Changing a nanobody against the ESRP2 RRM domain

The target is an RRM domain of human epithelial splicing regulatory protein 2 (ESRP2).

Target sequence: VILRLRGLPFSAGPTDVLGFLGPECPVTGGTEGLLFVRHPDGRPTGDAFALFACEELAQAALRRHKGMLGKRYIELFRSTA

Starting nanobody, numbered sequentially along the chain: QVQLVETGGGLVQPGGSLRLSCTASGYTFSSYSMNWVRQAPGKGLEWLSGIKAGTGTIYYVDSVKGRFTISRDNAKNTLYLQMNSLQPDDTAVYFCAREAKDDGGGLLDYWGQGTQVTVSS

Folding the sequences together gives this model.
């Protein structure tokens, strides 16, 4: 199951995303299950995709929707990509 | 200069109600989405509610849905949070925050000083 995170700080790295999700929402392969979206010029967009092993883990992660990372609320959506 | 000032906090018994106000100046208030965020003692920031510019669409975190009501009065440049059925876990500093435009979403770029809400018997 794939979720999309939106609103990440441009400085956010894999560790920041895993920390935001917390230990109850493990991403498949840890940092390797994350894909950060970039503009064509390589600049970050603030979006990332996260891979979850099952629906239960994805539901746990969806509870973090609108959770704060710094001064940003982070949105989580189910992905079709 | 963008300025946000919260008022209306205080001490209240469990089950009580408070209405917070946030007066905005230095920008076109009606053209920005606005949010409430709180910080309990020793905890991180918790987003509570937002109201979108234009559509006026309203969102709440699940823990306050049905108890808290966000509203805005664009003629008075004021954002409100009506808080009912307050419990000790609602004790926090409450901030109003302006949502930035055109930056990828979710950034709260200007914040008030916060107002203390204490729920205790």
């Amino acid at each position: 199951v794939i979720l999309r995170l939106r609103g990440l700080p441009f400085s956010a790295g894999p560790t920041d995303v895993l920390g935001f999700l917390g230990p109850e929402c493990p991403v498949t392969g840890g940092t390797e299950g994350l894909l950060f979206v970039r503009h064509p010029d390589g600049r970050p967009t603030g979006d990332a995709f996260a891979l979850f092993a099952c629906e239960e883990l994805a539901q746990a992660a969806l509870r973090r929707h609108k959770g704060m990372l710094g001064k940003r609320y982070i949105e989580l959506f189910r992905s079709t990509a | 200069q963008v300025q946000l000032v919260e008022t209306g906090g205080g001490l209240v018994q469990p089950g009580g109600s408070l209405r917070l106000s946030c007066t905005a100046s230095g920008y076109t208030f009606s053209s920005y989405s606005m949010n409430w965020v709180r910080q309990a003692p020793g905890k991180g920031l918790e987003w509570l509610s937002g109201i979108k510019a234009g559509t006026g669409t309203i969102y709440y975190v699940d823990s306050v849905k049905g108890r808290f009501t966000i509203s805005r009065d664009n003629a008075k440049n004021t954002l409100y949070l009506q808080m009912n059925s307050l419990q000790p876990d609602d004790t926090a500093v409450y901030f109003c925050a302006r949502e930035a435009k055109d930056d990828g979403g979710g950034l709260l770029d200007y914040w008030g000083q916060g107002t203390q809400v204490t729920v205790s018997s």

Every structure and binding outcome here is a computed prediction, and none has been measured.

1. Does L107Y, in CDR3 of the starting binder, do anything to binding? Result: Yes, it is predicted to weaken it. Binder L107 rests against target R72, whereas the tyrosine variant cannot be placed reliably on the target. With no dependable new contacts to compare, the cause is unclear. The starting design remains the template, the best design so far and the one to which the next changes are made.

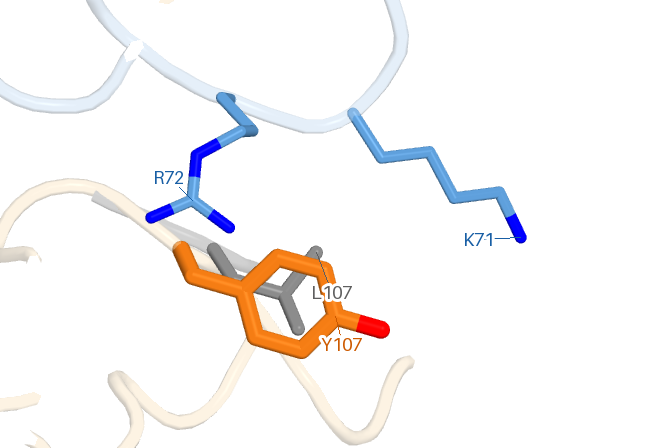
L107Y beside target K71 and R72, with the old side chain in gray, the new one in orange and target residues in blue. Each close-up shows one of several predicted models, with close polar atoms joined by dashes; a bond that most other predictions lack is treated as absent in the text.

2. With T57D in CDR2 and L107Y in CDR3, does the binder attach better than before? Result: No, it is predicted to attach about as before. Binder Y107 lies against target K71 and R72, where leucine meets only R72. Binder position 57 makes no lasting contact as either threonine or aspartate, so the contacts do not explain why this pair fares better than L107Y alone. The template is unchanged.

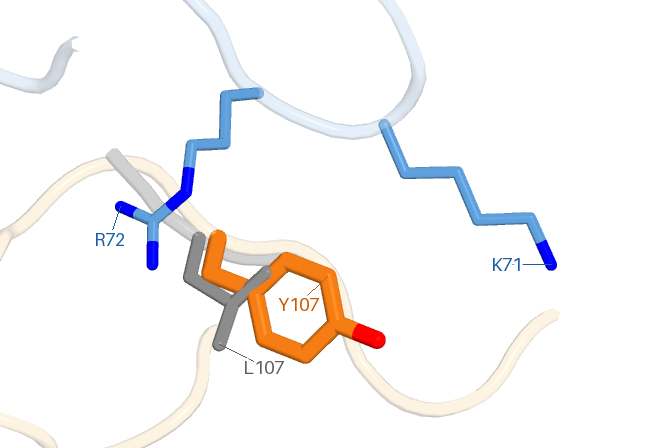
L107Y with target K71 and R72.

3. What is the expected effect of K52M in CDR2 together with D103I in CDR3? Result: They are expected to diminish binding. In the template, binder K52 hydrogen-bonds to target Y73, and binder D103 forms a salt bridge with target R72. The hydrophobic replacements cannot reproduce these polar links, which may be why the variant finds no convincing position on the target. Either change could be responsible, and neither is kept.

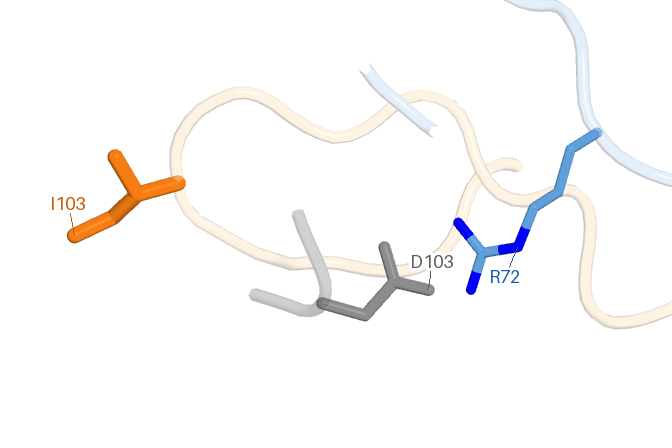
D103I near target R72, with the variant laid onto the template's pose.

4. How do F29I in CDR1 and L107Y in CDR3 alter the way the binder recognises the target? Result: Predicted recognition is essentially unchanged. Binder position 29 has no consistent contact before or after, while Y107 again adds target K71 to the contact with R72. Touching more of the target does not by itself make a better design, and the template stays.

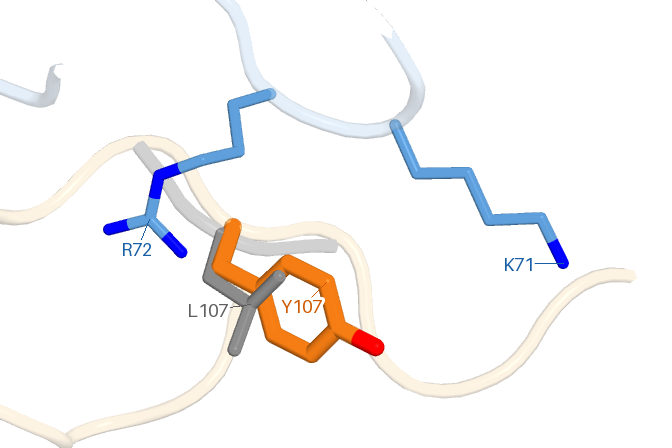
L107Y next to target K71 and R72.

5. What happens to binding with D103R and G106M, both in CDR3? Result: Predicted binding gets weaker. The template's D103 pairs with target R72, and its G106 makes a backbone-to-backbone hydrogen bond with target Y73. The variant has no reliable bound arrangement. Arginine would bring like charges together, and methionine may crowd a backbone lying close to the target strand, but the two effects cannot be separated. Both changes are dropped.

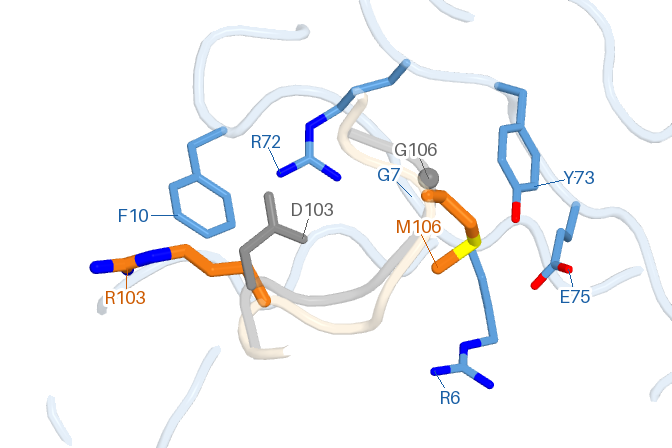
G106M and D103R with target R6, G7, F10, R72, Y73 and E75.

6. Do Y59E in CDR2 and G104W in CDR3 do anything to binding? Result: Yes, they are predicted to strengthen it. Binder Y59 only grazes target K66, whereas the negatively charged E59 forms a salt bridge with it. Binder G104 hardly meets target R6 and G7, but W104 makes a backbone hydrogen bond to R6 and lays its broad ring against target G7, F10, G46 and R72. Charge pairing and fuller packing could both contribute. This variant becomes the template.

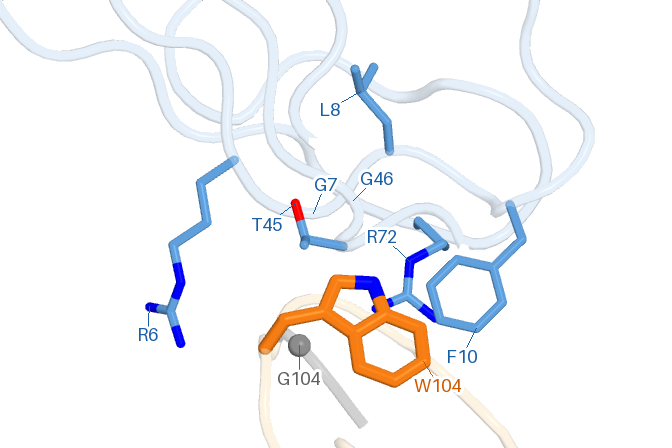
G104W among target R6, G7, L8, F10, T45, G46 and R72.

7. After G106F in CDR3, does the binder attach better than before? Result: No, it is predicted to attach far less well. Binder G106 pairs its backbone with that of target Y73, and with phenylalanine here no trustworthy complex emerges. Glycine has no side chain and allows unusual backbone angles, so a bulky ring probably obstructs the close approach or distorts the loop. The template keeps G106.

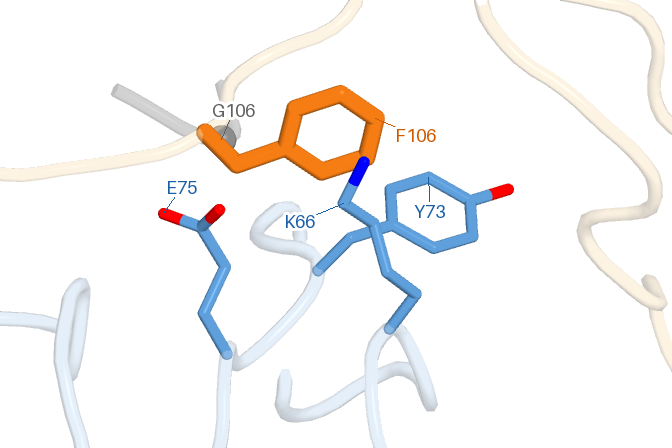
G106F with target K66, Y73 and E75.

8. What is the expected effect of the CDR3 changes W104S and G106D? Result: They are expected to diminish binding greatly. Serine removes the ring that sits against target G7, F10, G46 and R72, while aspartate adds bulk and charge where the binder's backbone meets target Y73. The variant's placement is uncertain. The loss fits a need for glycine at 106, though the missing ring may share the blame. Neither change is kept.

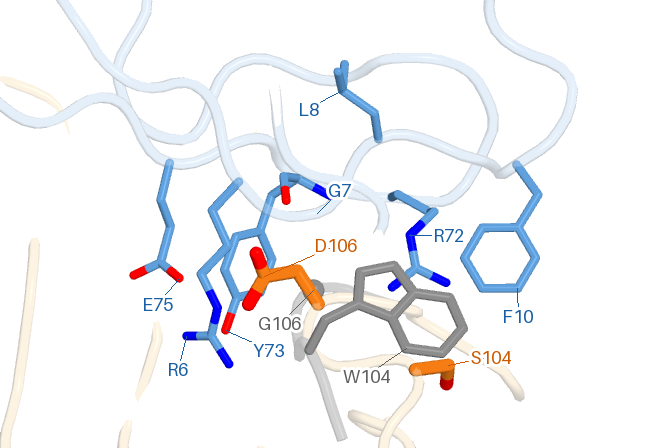
W104S and G106D laid onto the template's pose, near target R6, G7, L8, F10, R72, Y73 and E75.

9. How does N35F in CDR1 alter recognition of the target? Result: Predicted recognition improves. Binder N35 scarcely reaches target Y73, whereas F35 packs against it. Elsewhere, the hydrogen bond from binder K52 to that tyrosine disappears. The trade suggests that an aromatic neighbour for target Y73 is worth more than this particular polar link. F35 joins the template.

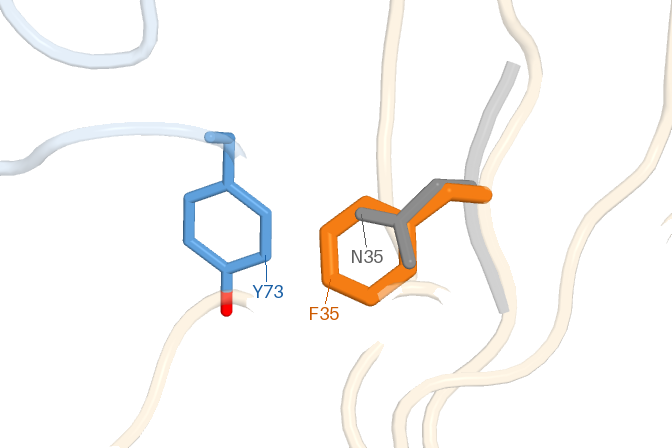
N35F beside target Y73.

10. What happens to binding with F35Y in CDR1 and G105R in CDR3? Result: Predicted binding gets much weaker. In the template, binder F35 touches target Y73, and the backbone of binder G105 hydrogen-bonds to target R72. The variant has no dependable fit. Arginine may be too large and too positive near target R6 and R72, or the added hydroxyl at 35 may disturb the packing. Both changes are discarded.

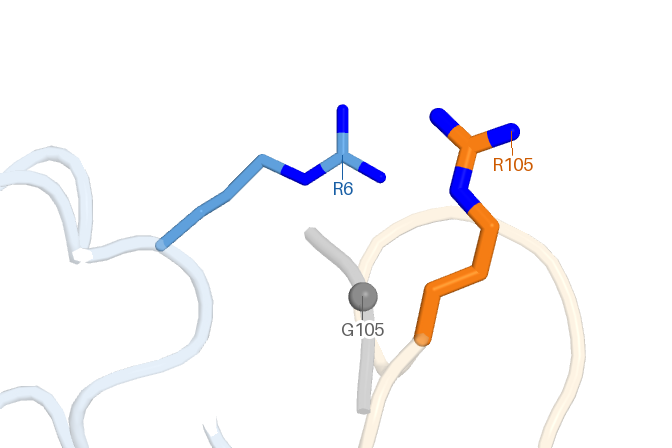
G105R near target R6.

11. Do L107S and L108F, both in CDR3, do anything to binding? Result: Yes, they are predicted to weaken it sharply. Binder L107 leans on target R72, while binder L108 bonds backbone to backbone with target K71 and nestles against Y73. The variant cannot be positioned with confidence. Serine offers less packing surface and phenylalanine may fit the leucine's space poorly, but neither change is tested alone. The template stands.

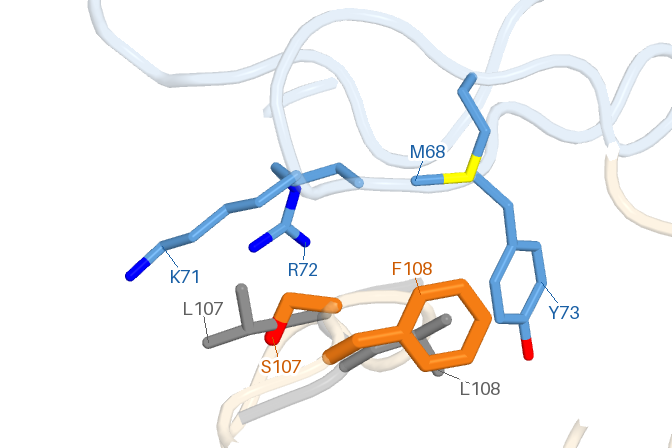
L107S and L108F with target M68, K71, R72 and Y73.

12. After W104Y in CDR3, does the binder attach better than before? Result: Yes, it is predicted to attach better. In the current template, W104 contacts target G7, L8, P9, F10 and R72 and hydrogen-bonds to the L8 backbone. Y104 keeps that bond and most of the packing, exchanges target P9 for G46, and adds a hydrogen bond to R72. A smaller ring tipped with a hydroxyl seems to suit this partly polar site. Y104 is carried forward.

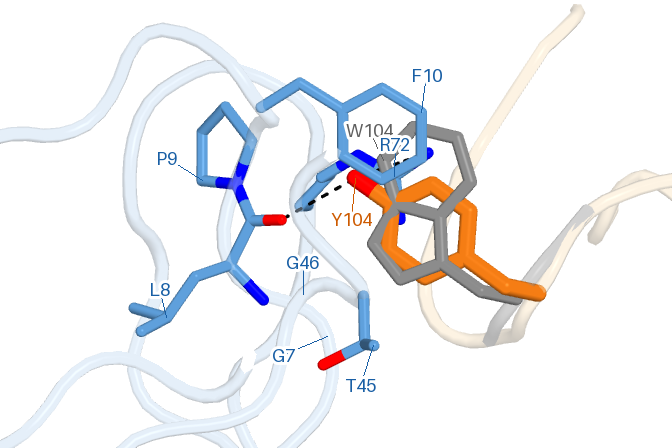
W104Y among target G7, L8, P9, F10, T45, G46 and R72.

13. What is the expected effect of S33D in CDR1 together with L107Y in CDR3? Result: They are expected to enhance binding. Binder Y107 again covers target K71 as well as R72, while position 33 has no stable contact before or after. Aspartate might complement this positively charged surface from a distance, or the updated template might accommodate tyrosine better. Since L107Y brings no gain in earlier variants, the contacts do not settle the credit. Both changes enter the template.

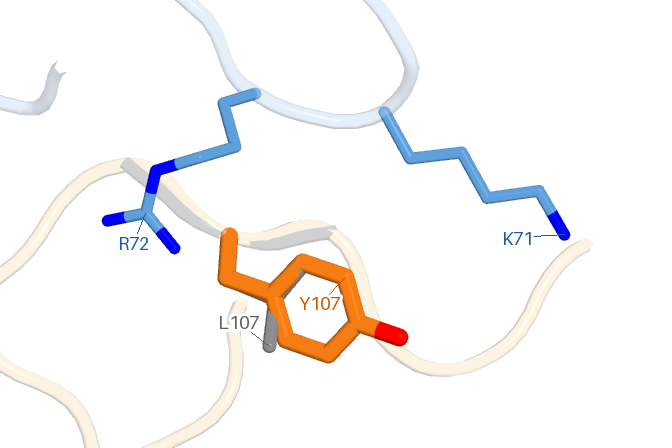
L107Y alongside target K71 and R72.

14. How do E59D in CDR2 and Y107D in CDR3 alter recognition of the target? Result: Predicted recognition worsens greatly. Binder D59 retains the salt bridge with target K66, but D107 only brushes target K71 and R72, where tyrosine packs. A new backbone hydrogen bond from binder Y104 to target R6 does not compensate. Lost packing at 107 is the likelier cause, although E59D is not cleared. Lysine and arginine have long hydrocarbon stems, and a short acid covers them poorly despite its opposite charge. Neither change is kept.

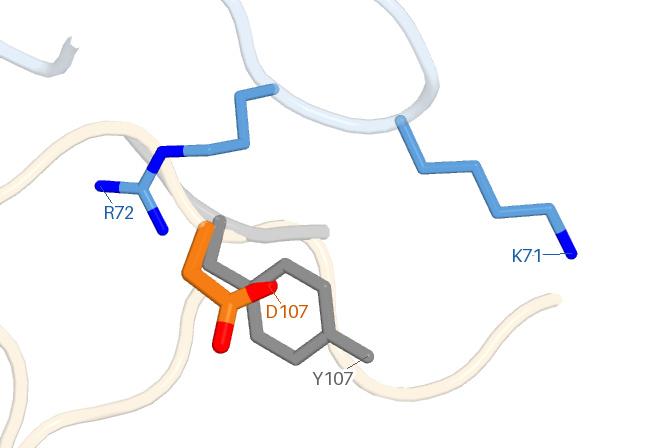
Y107D beside target K71 and R72.

15. What happens to binding with G105A in CDR3? Result: Predicted binding gets much weaker. Binder A105 preserves the backbone hydrogen bond to target R72, but its neighbours lose contacts: D103 gives up its salt bridge with target R72, and Y104 no longer packs against target G46. The added methyl group probably shifts the loop, so a change can be costly even when its own contact survives. The template keeps G105.

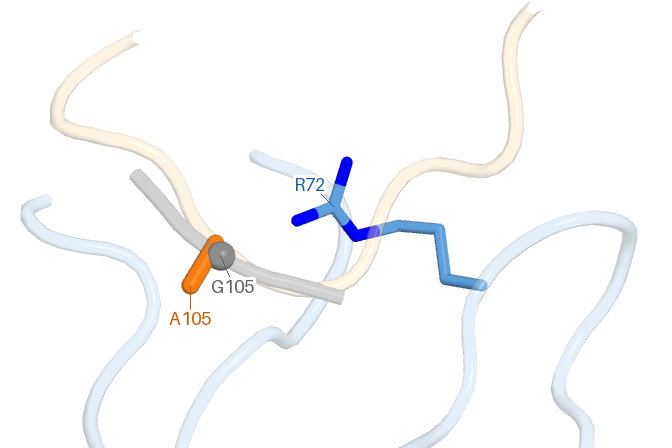
G105A beside target R72.

16. Do Y107L and L108V, both in CDR3, do anything to binding? Result: Yes, they are predicted to weaken it severely. The template's Y107 lies along target K71 and R72, and its L108 engages the K71 backbone and target Y73. No reliable complex is obtained for the variant. Valine is shorter than leucine and branches next to the backbone, so it may compromise both roles of 108, though the return to leucine at 107 may also matter. The template is retained.

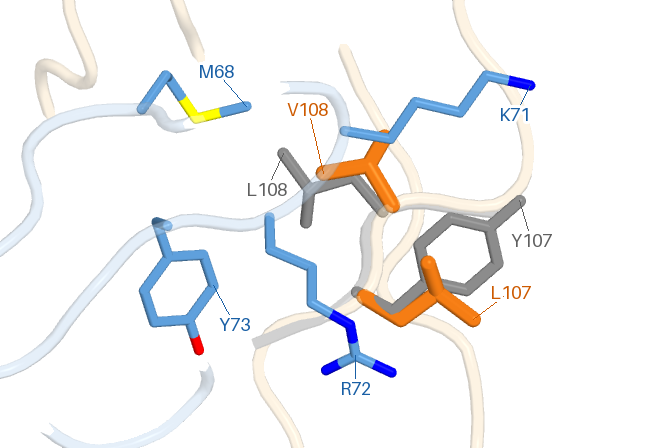
Y107L and L108V with target M68, K71, R72 and Y73.

17. After Y104S in CDR3, does the binder attach better than before? Result: No, it is predicted to attach less well. Binder S104 hydrogen-bonds to the target's L8 backbone and to R72, and still touches F10. However, it lacks the tyrosine's packing against target G7, L8, G46 and R72. Hydrogen bonds apparently cannot replace the surface that a ring supplies here, and Y104 stays.

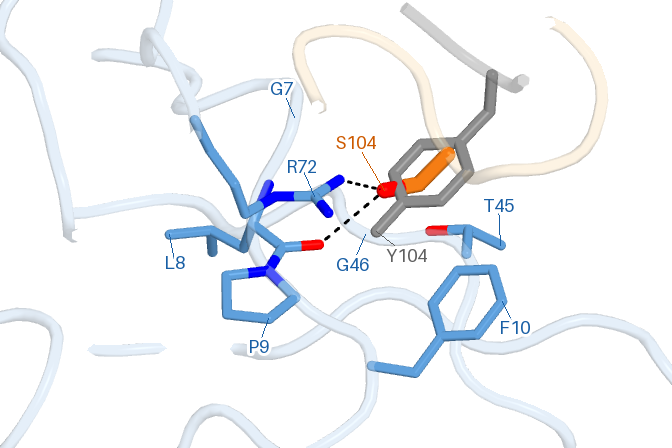
Y104S among target G7, L8, P9, F10, T45, G46 and R72.

The best design overall is variant 13. It differs from the starting nanobody by S33D, N35F, Y59E, G104Y and L107Y, and is predicted to bind far better, with a confidently modelled interface.

Final sequence: QVQLVETGGGLVQPGGSLRLSCTASGYTFSSYDMFWVRQAPGKGLEWLSGIKAGTGTIEYVDSVKGRFTISRDNAKNTLYLQMNSLQPDDTAVYFCAREAKDDYGGYLDYWGQGTQVTVSS

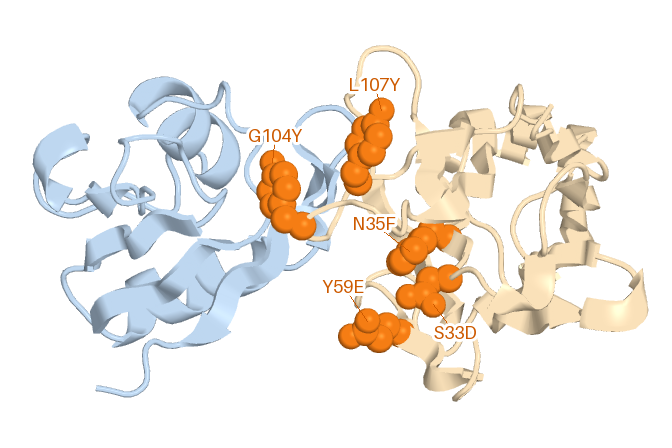
The whole final complex, with the target in pale blue, the binder in pale orange and the side chains that differ from the start as orange spheres.

The predictions favor a binder whose CDR3 backbone runs closely along target K71, R72 and Y73, making hydrogen bonds from binder positions 105, 106 and 108. They favor glycine at 105 and 106, aspartate at 103 to pair with target R72, and leucine at 108 against target Y73. Position 104 does best with an aromatic ring against the target loops around G7, L8, F10 and G46, with tyrosine ahead of tryptophan. Tyrosine at 107 covers target K71 and R72, but its value depends on the accompanying changes.

Around this core, the favored design surrounds target Y73 with binder F35, W47 and the hydrogen-bonding E99, and offers E59 to target K66. The binder's framework residues L45, W47 and W111 give target M68 hydrophobic neighbours, although these positions and E99 are never varied. Binder D33 has no demonstrated role of its own.

The predictions argue most clearly against adding a side chain at binder position 105 or 106, or shrinking 104 to serine. With less certainty, because the changes come in pairs, they also disfavor removing the acid at 103, putting a small polar residue at 107, and replacing the leucine at 108 with phenylalanine or valine.